Reshaping a minibinder against the ribonuclease VapC

A phenylalanine on one helix of the target was the landmark of this site, lying within reach of both binder helices. The target was a VapC ribonuclease from the DPANN group, possibly a single domain of it, and the binder had 72 residues.

Target sequence: MTLLLDTSVLIAIEKKEAHIKEKLNQIRKQHQTIPAISLITYTEMITGYKKREIKNQEKAIGFLNNFTFLPATKETATILANLKYTYDQKGNTPSLADLFIAAQAKEHHLTLITKDKDFERIDEIDKIILA

Starting binder: DEEEEELLELFSIVKPAVEAVEKAIKKVEKALKKKKKKGGGGENDPDYKKYKALKKQRKVITDAWWDVFLNL

Backbone model:
């Protein structure tokens, strides 16, 4: 397990964005594992399905079950607390959701794949920002 | 929609297969780590050969997972 995908990437794939598919095809060559998703990403996707009132929510949730799900642990909480303290001291703190995703990436030594440029400033994690 | 349902069904079959291969790899890695401490586990060790075969199998099955994911 070497990759963590966030909501922005999953939505891009659901929307069939060809440039994201192409970039993931390049990235996968160096990562012979199933990608993980954060507890936050799982929550955000289900929240989105509910807000859009999609007809087949069970099937959409079934789609998410094909990724490796990352549960929250005491280690997750400790890393998150350290990240929050660090960025509160610097000012302009990333959202708690983004810090949680970063905490799980750090906990599991994963490379975060995201379209969200806000992750560029989180130095504690390896990441690939997709345009 | 029928193609999407077929892809989702295939997707659900591939993930357990990848997990089974990864579990087998971890078991063999643990055995090789113990043998390496005793000077064994080299290229001619049956566990090393099994490890190489499982990694090849993981690559094939993981590629199938990605193919399904990117064609949804």
């Amino acid at each position: 397990m070497t990759l963590l995908l966030d909501t922005s990437v999953l939505i891009a794939i659901e929307k069939k964005e060809a440039h994201i598919k192409e970039k993931l095809n390049q990235i996968r060559k160096q990562h012979q594992t199933i990608p993980a998703i954060s507890l936050i990403t799982y929550t955000e996707m289900i929240t989105g399905y509910k807000k859009r009132e999609i007809k087949n929510q069970e099937k959409a949730i079934g789609f998410l079950n094909n990724f490796t799900f990352l549960p929250a642990t005491k280690e997750t909480a400790t890393i998150l607390a350290n990240l929050k303290y660090t960025y509160d001291q610097k000012g302009n703190t990333p959202s708690l959701a983004d810090l949680f995703i970063a905490a799980q990436a750090k906990e599991h030594h994963l490379t975060l794949i995201t379209k969200d440029k806000d992750f560029e400033r989180i130095d504690e994690i390896d990441k690939i920002i997709l345009a | 929609d029928e193609e999407e349902e077929e892809l989702l069904e295939l997707f659900s079959i591939v993930k357990p297969a990848v997990e089974a291969v990864e579990k087998a790899i971890k078991k063999v890695e643990k055995a090789l780590k113990k043998k390496k401490k005793k000077g064994g586990g080299g290229e001619n060790d049956p566990d090393y050969k099994k490890y190489k075969a499982l990694k090849k199998q993981r690559k094939v099955i993981t590629d199938a997972w990605w193919d399904v994911f990117l064609n949804l």

Nothing was tested at the bench: all structures and changes in binding came from computation.

That landmark, target Phe63, began in contact with the binder's Leu8, Phe11, Phe69 and Leu72. Nearby, binder Lys15 and Trp65 met target Ile34 and Asn66, while binder Asp63 and Asp67 formed salt bridges with target Arg28. Mutations always refer to the binder, and each variant was built on and compared with the current lead, initially the starting design.

1. L8F+V18I+E22L+T62V was predicted to be harmless. Phe8 reached beyond target Phe63 to Lys59 and Gly62, whereas Ile18 only grazed target Ile34 and Leu22 found no lasting partner. Val62 sat against target Gln32 and Thr33, as threonine had. The starting design remained the lead.

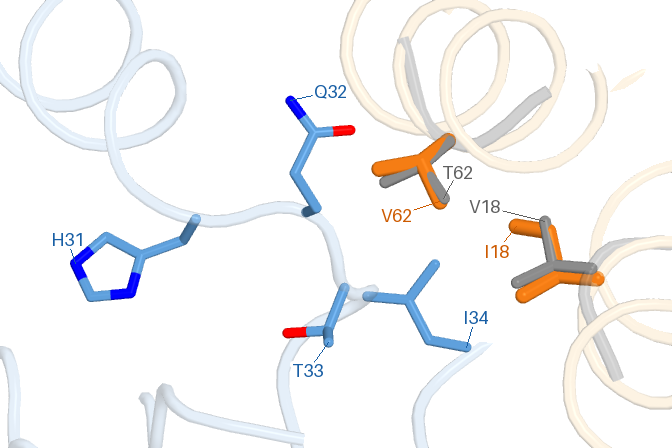
T62V and V18I beside target Gln32, Thr33 and Ile34, with old side chains gray, new ones orange and target residues blue. In every panel, a dashed line is a polar contact in that particular model; only those that persist from model to model count as bonds in the text.

2. With K15I+L72I, computed binding went down. Lys15 had lain against target Ile34 and Asn66 and hydrogen-bonded to the backbone of Asn65 and Phe67. Short, branched isoleucine kept only Asn66, a loss that probably outweighed the new backbone hydrogen bond from Ile72 to target Lys16.

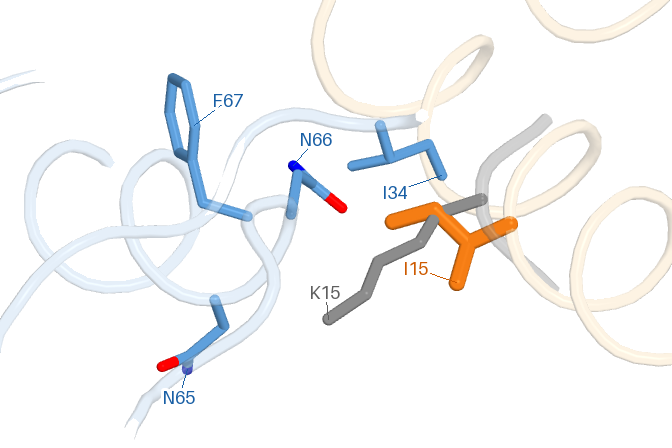
K15I with target Ile34, Asn65, Asn66 and Phe67.

3. K15R+W66F was disfavored by the calculation. Arg15 kept the packing but lacked lysine's hydrogen bonds. Phe66, with no indole NH, lost the bond to the target's Thr33 backbone, along with contact to Leu3. Binder Asp63 also lost its salt bridge, so several losses could have contributed.

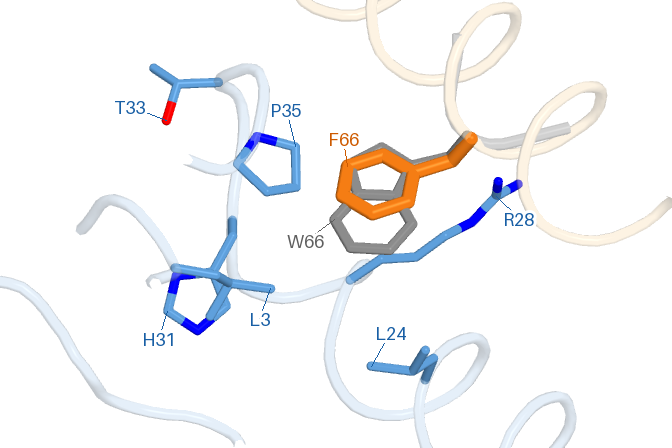
W66F with target Leu3, Arg28, Thr33 and Pro35.

4. F11Y+T62I+F69L left computed binding about level. Tyr11 held target Asn66 but left Phe63, and Ile62 kept threonine's partners. Leu69 retained target Ile13 and Phe67 while giving up Leu5, Leu10 and Phe63, suggesting that the large ring at 69 was dispensable.

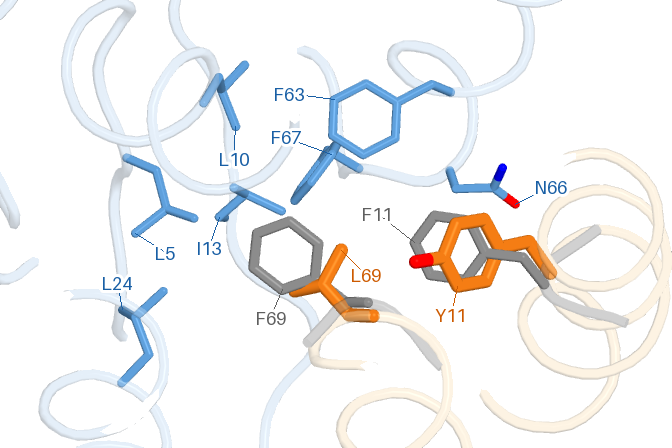
F69L and F11Y with target Leu5, Ile13, Phe63, Asn66 and Phe67.

5. For L8K+T62I, the predicted effect was neutral. Lys8 gave up leucine's contact with target Phe63 and brought a positive charge close to target Lys59, while Ile62 again rested on target Gln32 and Thr33. The contacts did not explain why that repulsion went unpunished.

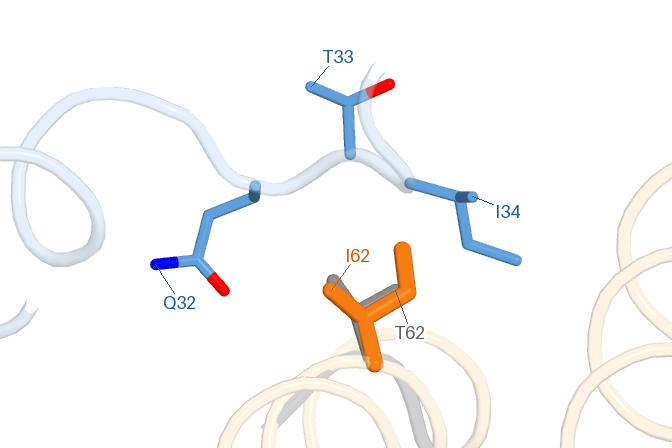
T62I with target Gln32, Thr33 and Ile34.

6. S12A+W65Y was predicted to diminish binding. Position 12 hardly met the target before or after. Tyr65 preserved the hydrogen bond to the target's Asn66 backbone and still covered Ile34 and Pro35, but no longer packed against Asn66 or Phe67. Tryptophan's broader ring probably filled this surface better.

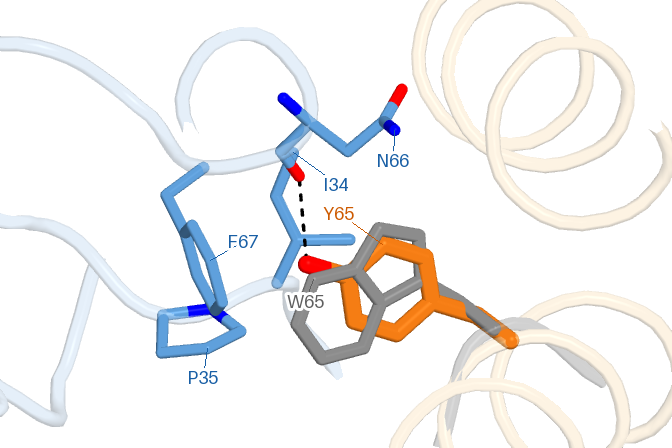
W65Y with target Ile34, Pro35, Asn66 and Phe67.

7. The predicted effect of E5R+L70F+L72M was negative, and the binder could not be placed reliably. Glu5 had paired with target Lys59, Leu70 had nestled against target Lys21, Leu24 and Asn25, and Leu72 had touched target Phe63. Charge reversal or crowding at 70 could have been responsible.

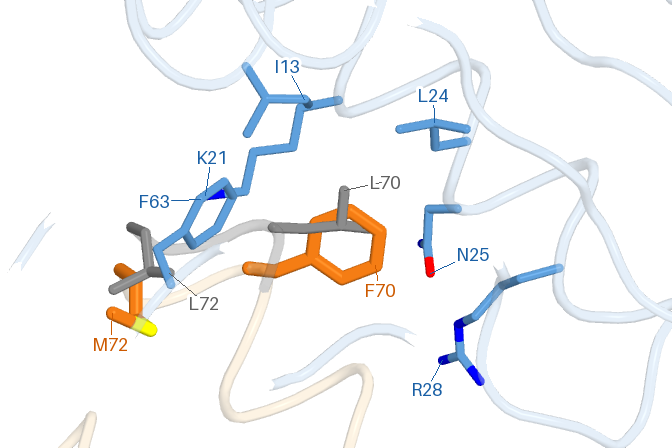
L70F and L72M with target Lys21, Leu24, Asn25 and Phe63.

8. Computed binding fell sharply with E5Y+K15E+K59R+L70F. No dependable complex emerged, so only the old contacts offered clues. The variant removed Glu5's charge and Lys15's hydrogen-bonding amine, and again enlarged Leu70. The binder's own Lys59 had merely brushed target Gln32.

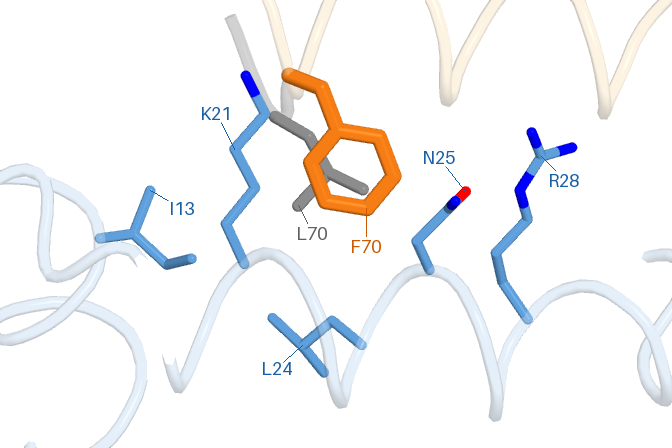
L70F with target Lys21, Leu24 and Asn25.

9. F11K+L70A was predicted to be harmful, and its placement was also uncertain. A charged lysine replaced the ring that had touched target Phe63 and Asn66, while alanine removed most of the side chain facing target Leu24. Either loss of nonpolar surface might have mattered.

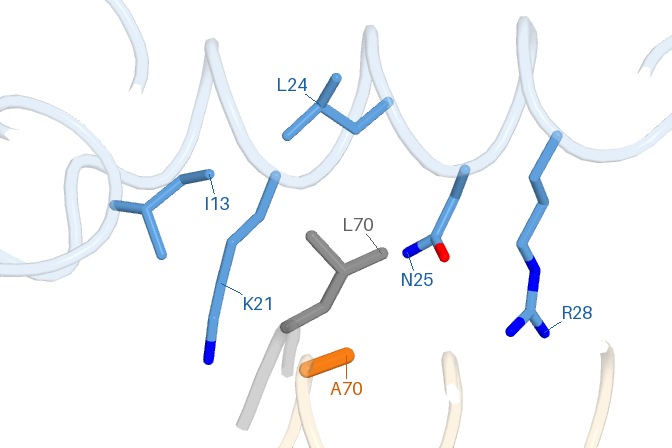
L70A with target Lys21, Leu24 and Asn25.

10. The calculation strongly disfavored F11L+K15F+F69P+L70F and gave no trustworthy binding geometry. Proline could have distorted the second helix where Phe69 had met the target's hydrophobic patch, and Leu70 was again replaced. The changes at 11 and 15, both facing target Asn66, could not be judged separately.

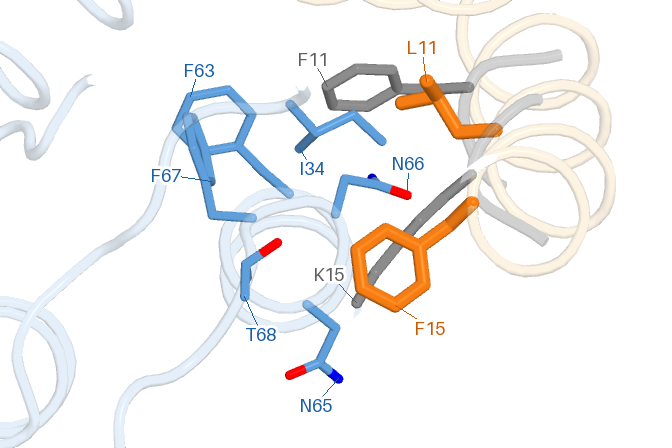
K15F and F11L with target Ile34, Phe63, Asn66 and Phe67.

11. K15M+V18A+R58A+L72Y made little difference to computed binding. Met15 kept lysine's packing on target Ile34 and Asn66 without its hydrogen bonds, while Ala18 and Ala58 made little or no contact. Tyr72 added target Ile13 and a backbone bond to Lys16, and binder Glu4 paired with target Lys59, so gains may have offset losses.

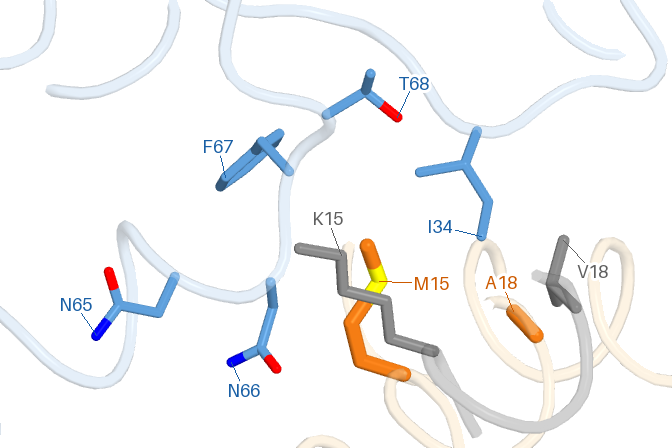
K15M and V18A with target Ile34, Asn66 and Phe67.

12. F11L+T62V was predicted to boost binding, and it became the current lead. Leu11 kept target Asn66 but released Phe63. Val62 swapped a hydroxyl for a methyl against target Gln32 and Thr33, and binder Glu4 gained a salt bridge to target Lys59. T62V had appeared in a neutral variant, which hinted at Leu11 or the pairing, though neither was tested alone.

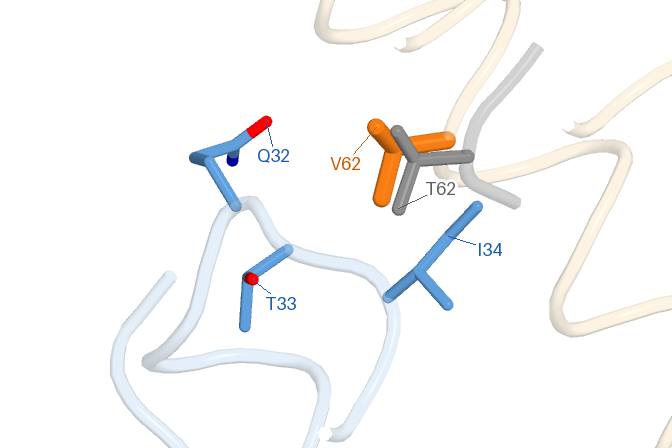
T62V with target Gln32, Thr33 and Ile34.

13. The calculation was indifferent to V18A+F69V, and the lead stayed. Ala18 still touched target Ile34, while Val69 exchanged target Ile13 and Phe67 for Phe63. Binder Trp65 gained a hydrogen bond to the target backbone as Trp66 lost one. Both mutated positions seemed to tolerate smaller side chains.

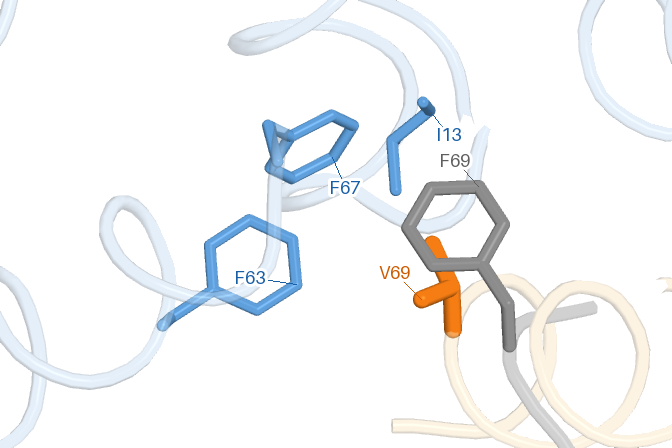
F69V with target Ile13, Phe63 and Phe67.

14. With L8M+I13K+K15F, computed binding went up, and all three mutations were carried forward. Phe15 traded lysine's hydrogen bonds for packing across target Ile34, Asn66 and Phe67, a plausible match for an aromatic ring. Met8 stayed on target Phe63, which binder Leu11 now also reached. The binder's position 13 made no persistent contact either way.

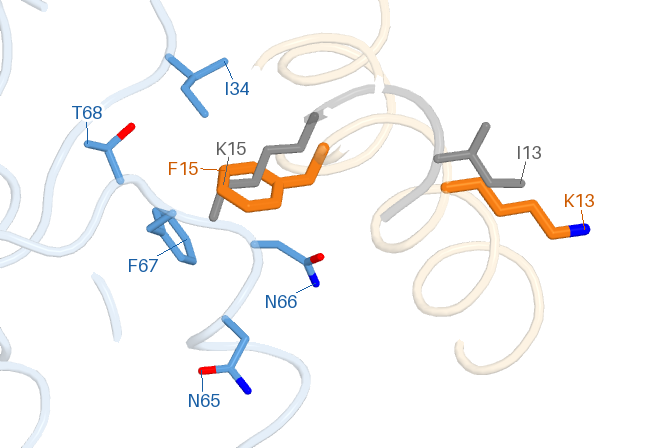
K15F and I13K, shown with target Ile34, Asn66 and Phe67.

15. E4L+F15M+E22K+F69W had a negative predicted effect. Leu4 leaned on target Lys59, Lys22 found no partner, and Trp69 added target Leu24 to the old ring's contacts. Met15, however, only skimmed target Asn66. Losing Phe15's packing seemed a likely cost, though bulk at 69 may have contributed.

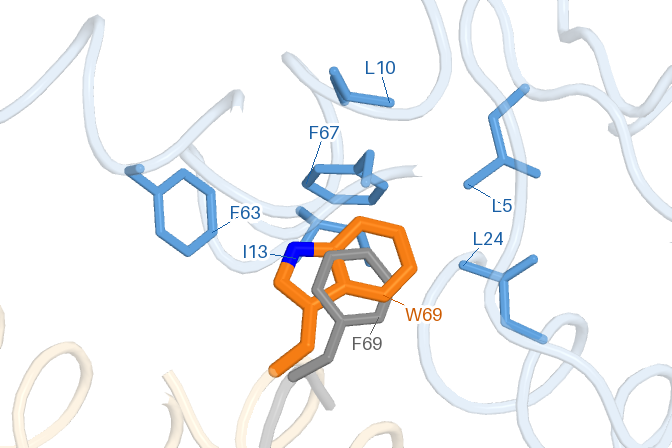
F69W with target Leu5, Ile13, Leu24, Phe63 and Phe67.

16. Computed binding dropped with M8V+F15W+D63Q. Val8 and Trp15 kept their predecessors' partners, but neutral Gln63 lost aspartate's salt bridge and backbone hydrogen bond to target Arg28. That was the most evident suspect, although binder Leu72 also let go of target Lys16 and Phe63.

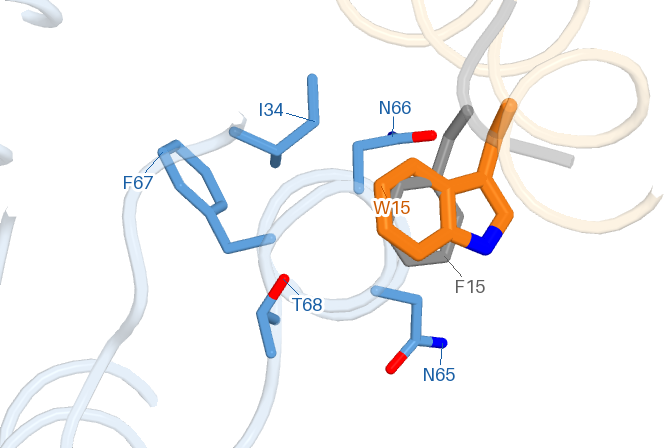
F15W with target Ile34, Asn66 and Phe67.

17. F15A+R58W was predicted to weaken binding. Ala15 touched only target Asn66, abandoning Ile34 and Phe67, and binder Leu11 and Val62 lost contacts too. Trp58 settled on target Gln32 and Thr33, which arginine had scarcely approached, but apparently could not compensate.

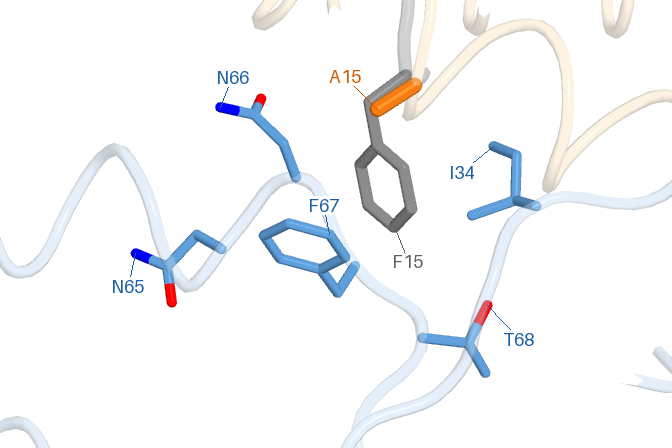
F15A with target Ile34, Asn66 and Phe67.

18. F15T+V18M+L70W was predicted to be very harmful, leaving no credible bound arrangement. It removed the ring at 15, lengthened the side chain beside target Ile34, and put a bulky indole where Leu70 had met target Leu24 and Asn25. Every variant altering Leu70 had now lost a reliable placement, though always alongside other mutations.

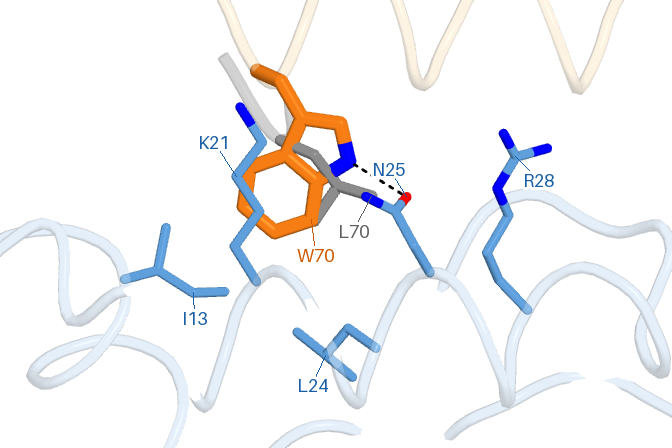
L70W with target Lys21, Leu24 and Asn25.

19. G41P+I61L+F69V+N71A was favored by the calculation and became the lead. Val69 kept only target Phe63, shedding Leu5, Ile13 and Phe67, while Pro41, Leu61 and Ala71 had no lasting target partners. The contacts did not account for the gain. Since F69V had been in a neutral variant, a stiffer loop or steadier helix was one possibility.

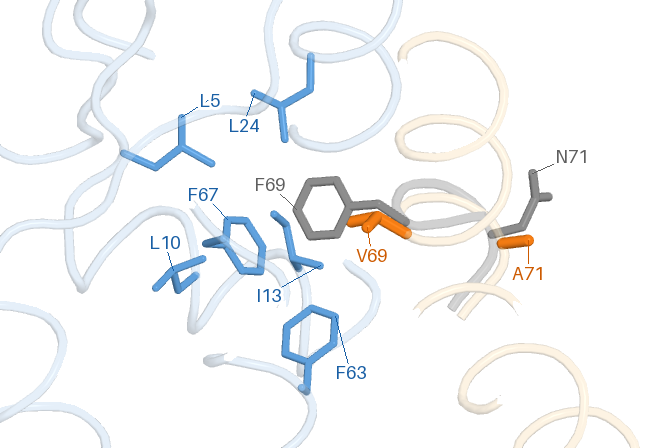
F69V and N71A with target Leu5, Ile13, Phe63 and Phe67.

That variant was the best overall, with a confidently modelled interface and far better predicted binding than the start. It carried L8M+F11L+I13K+K15F+G41P+I61L+T62V+F69V+N71A.

Final binder: DEEEEELMELLSKVFPAVEAVEKAIKKVEKALKKKKKKGGPGENDPDYKKYKALKKQRKVLVDAWWDVVLAL

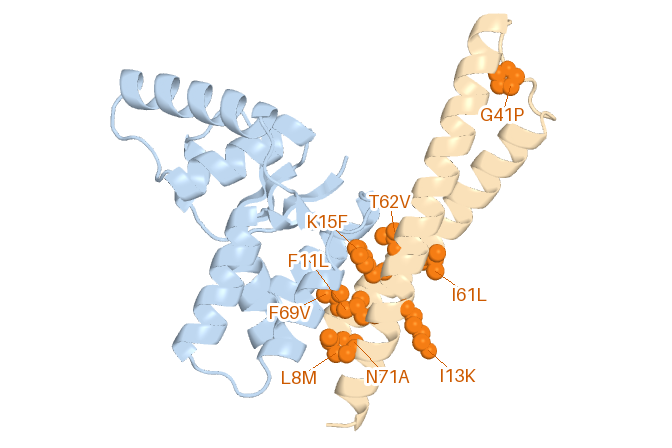
The whole final complex, with the target pale blue, the binder pale orange and side chains that differ from the start as orange spheres.

So what did this target want? The predictions favored nonpolar cover for target Phe63, supplied by binder Met8, Leu11, Val69 and Leu72, with no need for a large ring at 11 or 69. They favored phenylalanine at binder position 15, spread over target Ile34, Asn66, Phe67 and Thr68, and tryptophans at 65 and 66 beside target Pro35. Leucine at 70 appeared to suit target Lys21, Leu24 and Asn25, while valine served at 62. Acidic side chains matched the target's positive charges, with Asp63 and Asp67 facing Arg28, and Glu4 or Glu5 facing Lys59.

The calculations argued against resizing binder Leu70, shrinking either tryptophan, putting a small side chain at 15, neutralizing Asp63 or placing proline at 69. Because mutations always came in groups, each of these preferences remained an inference.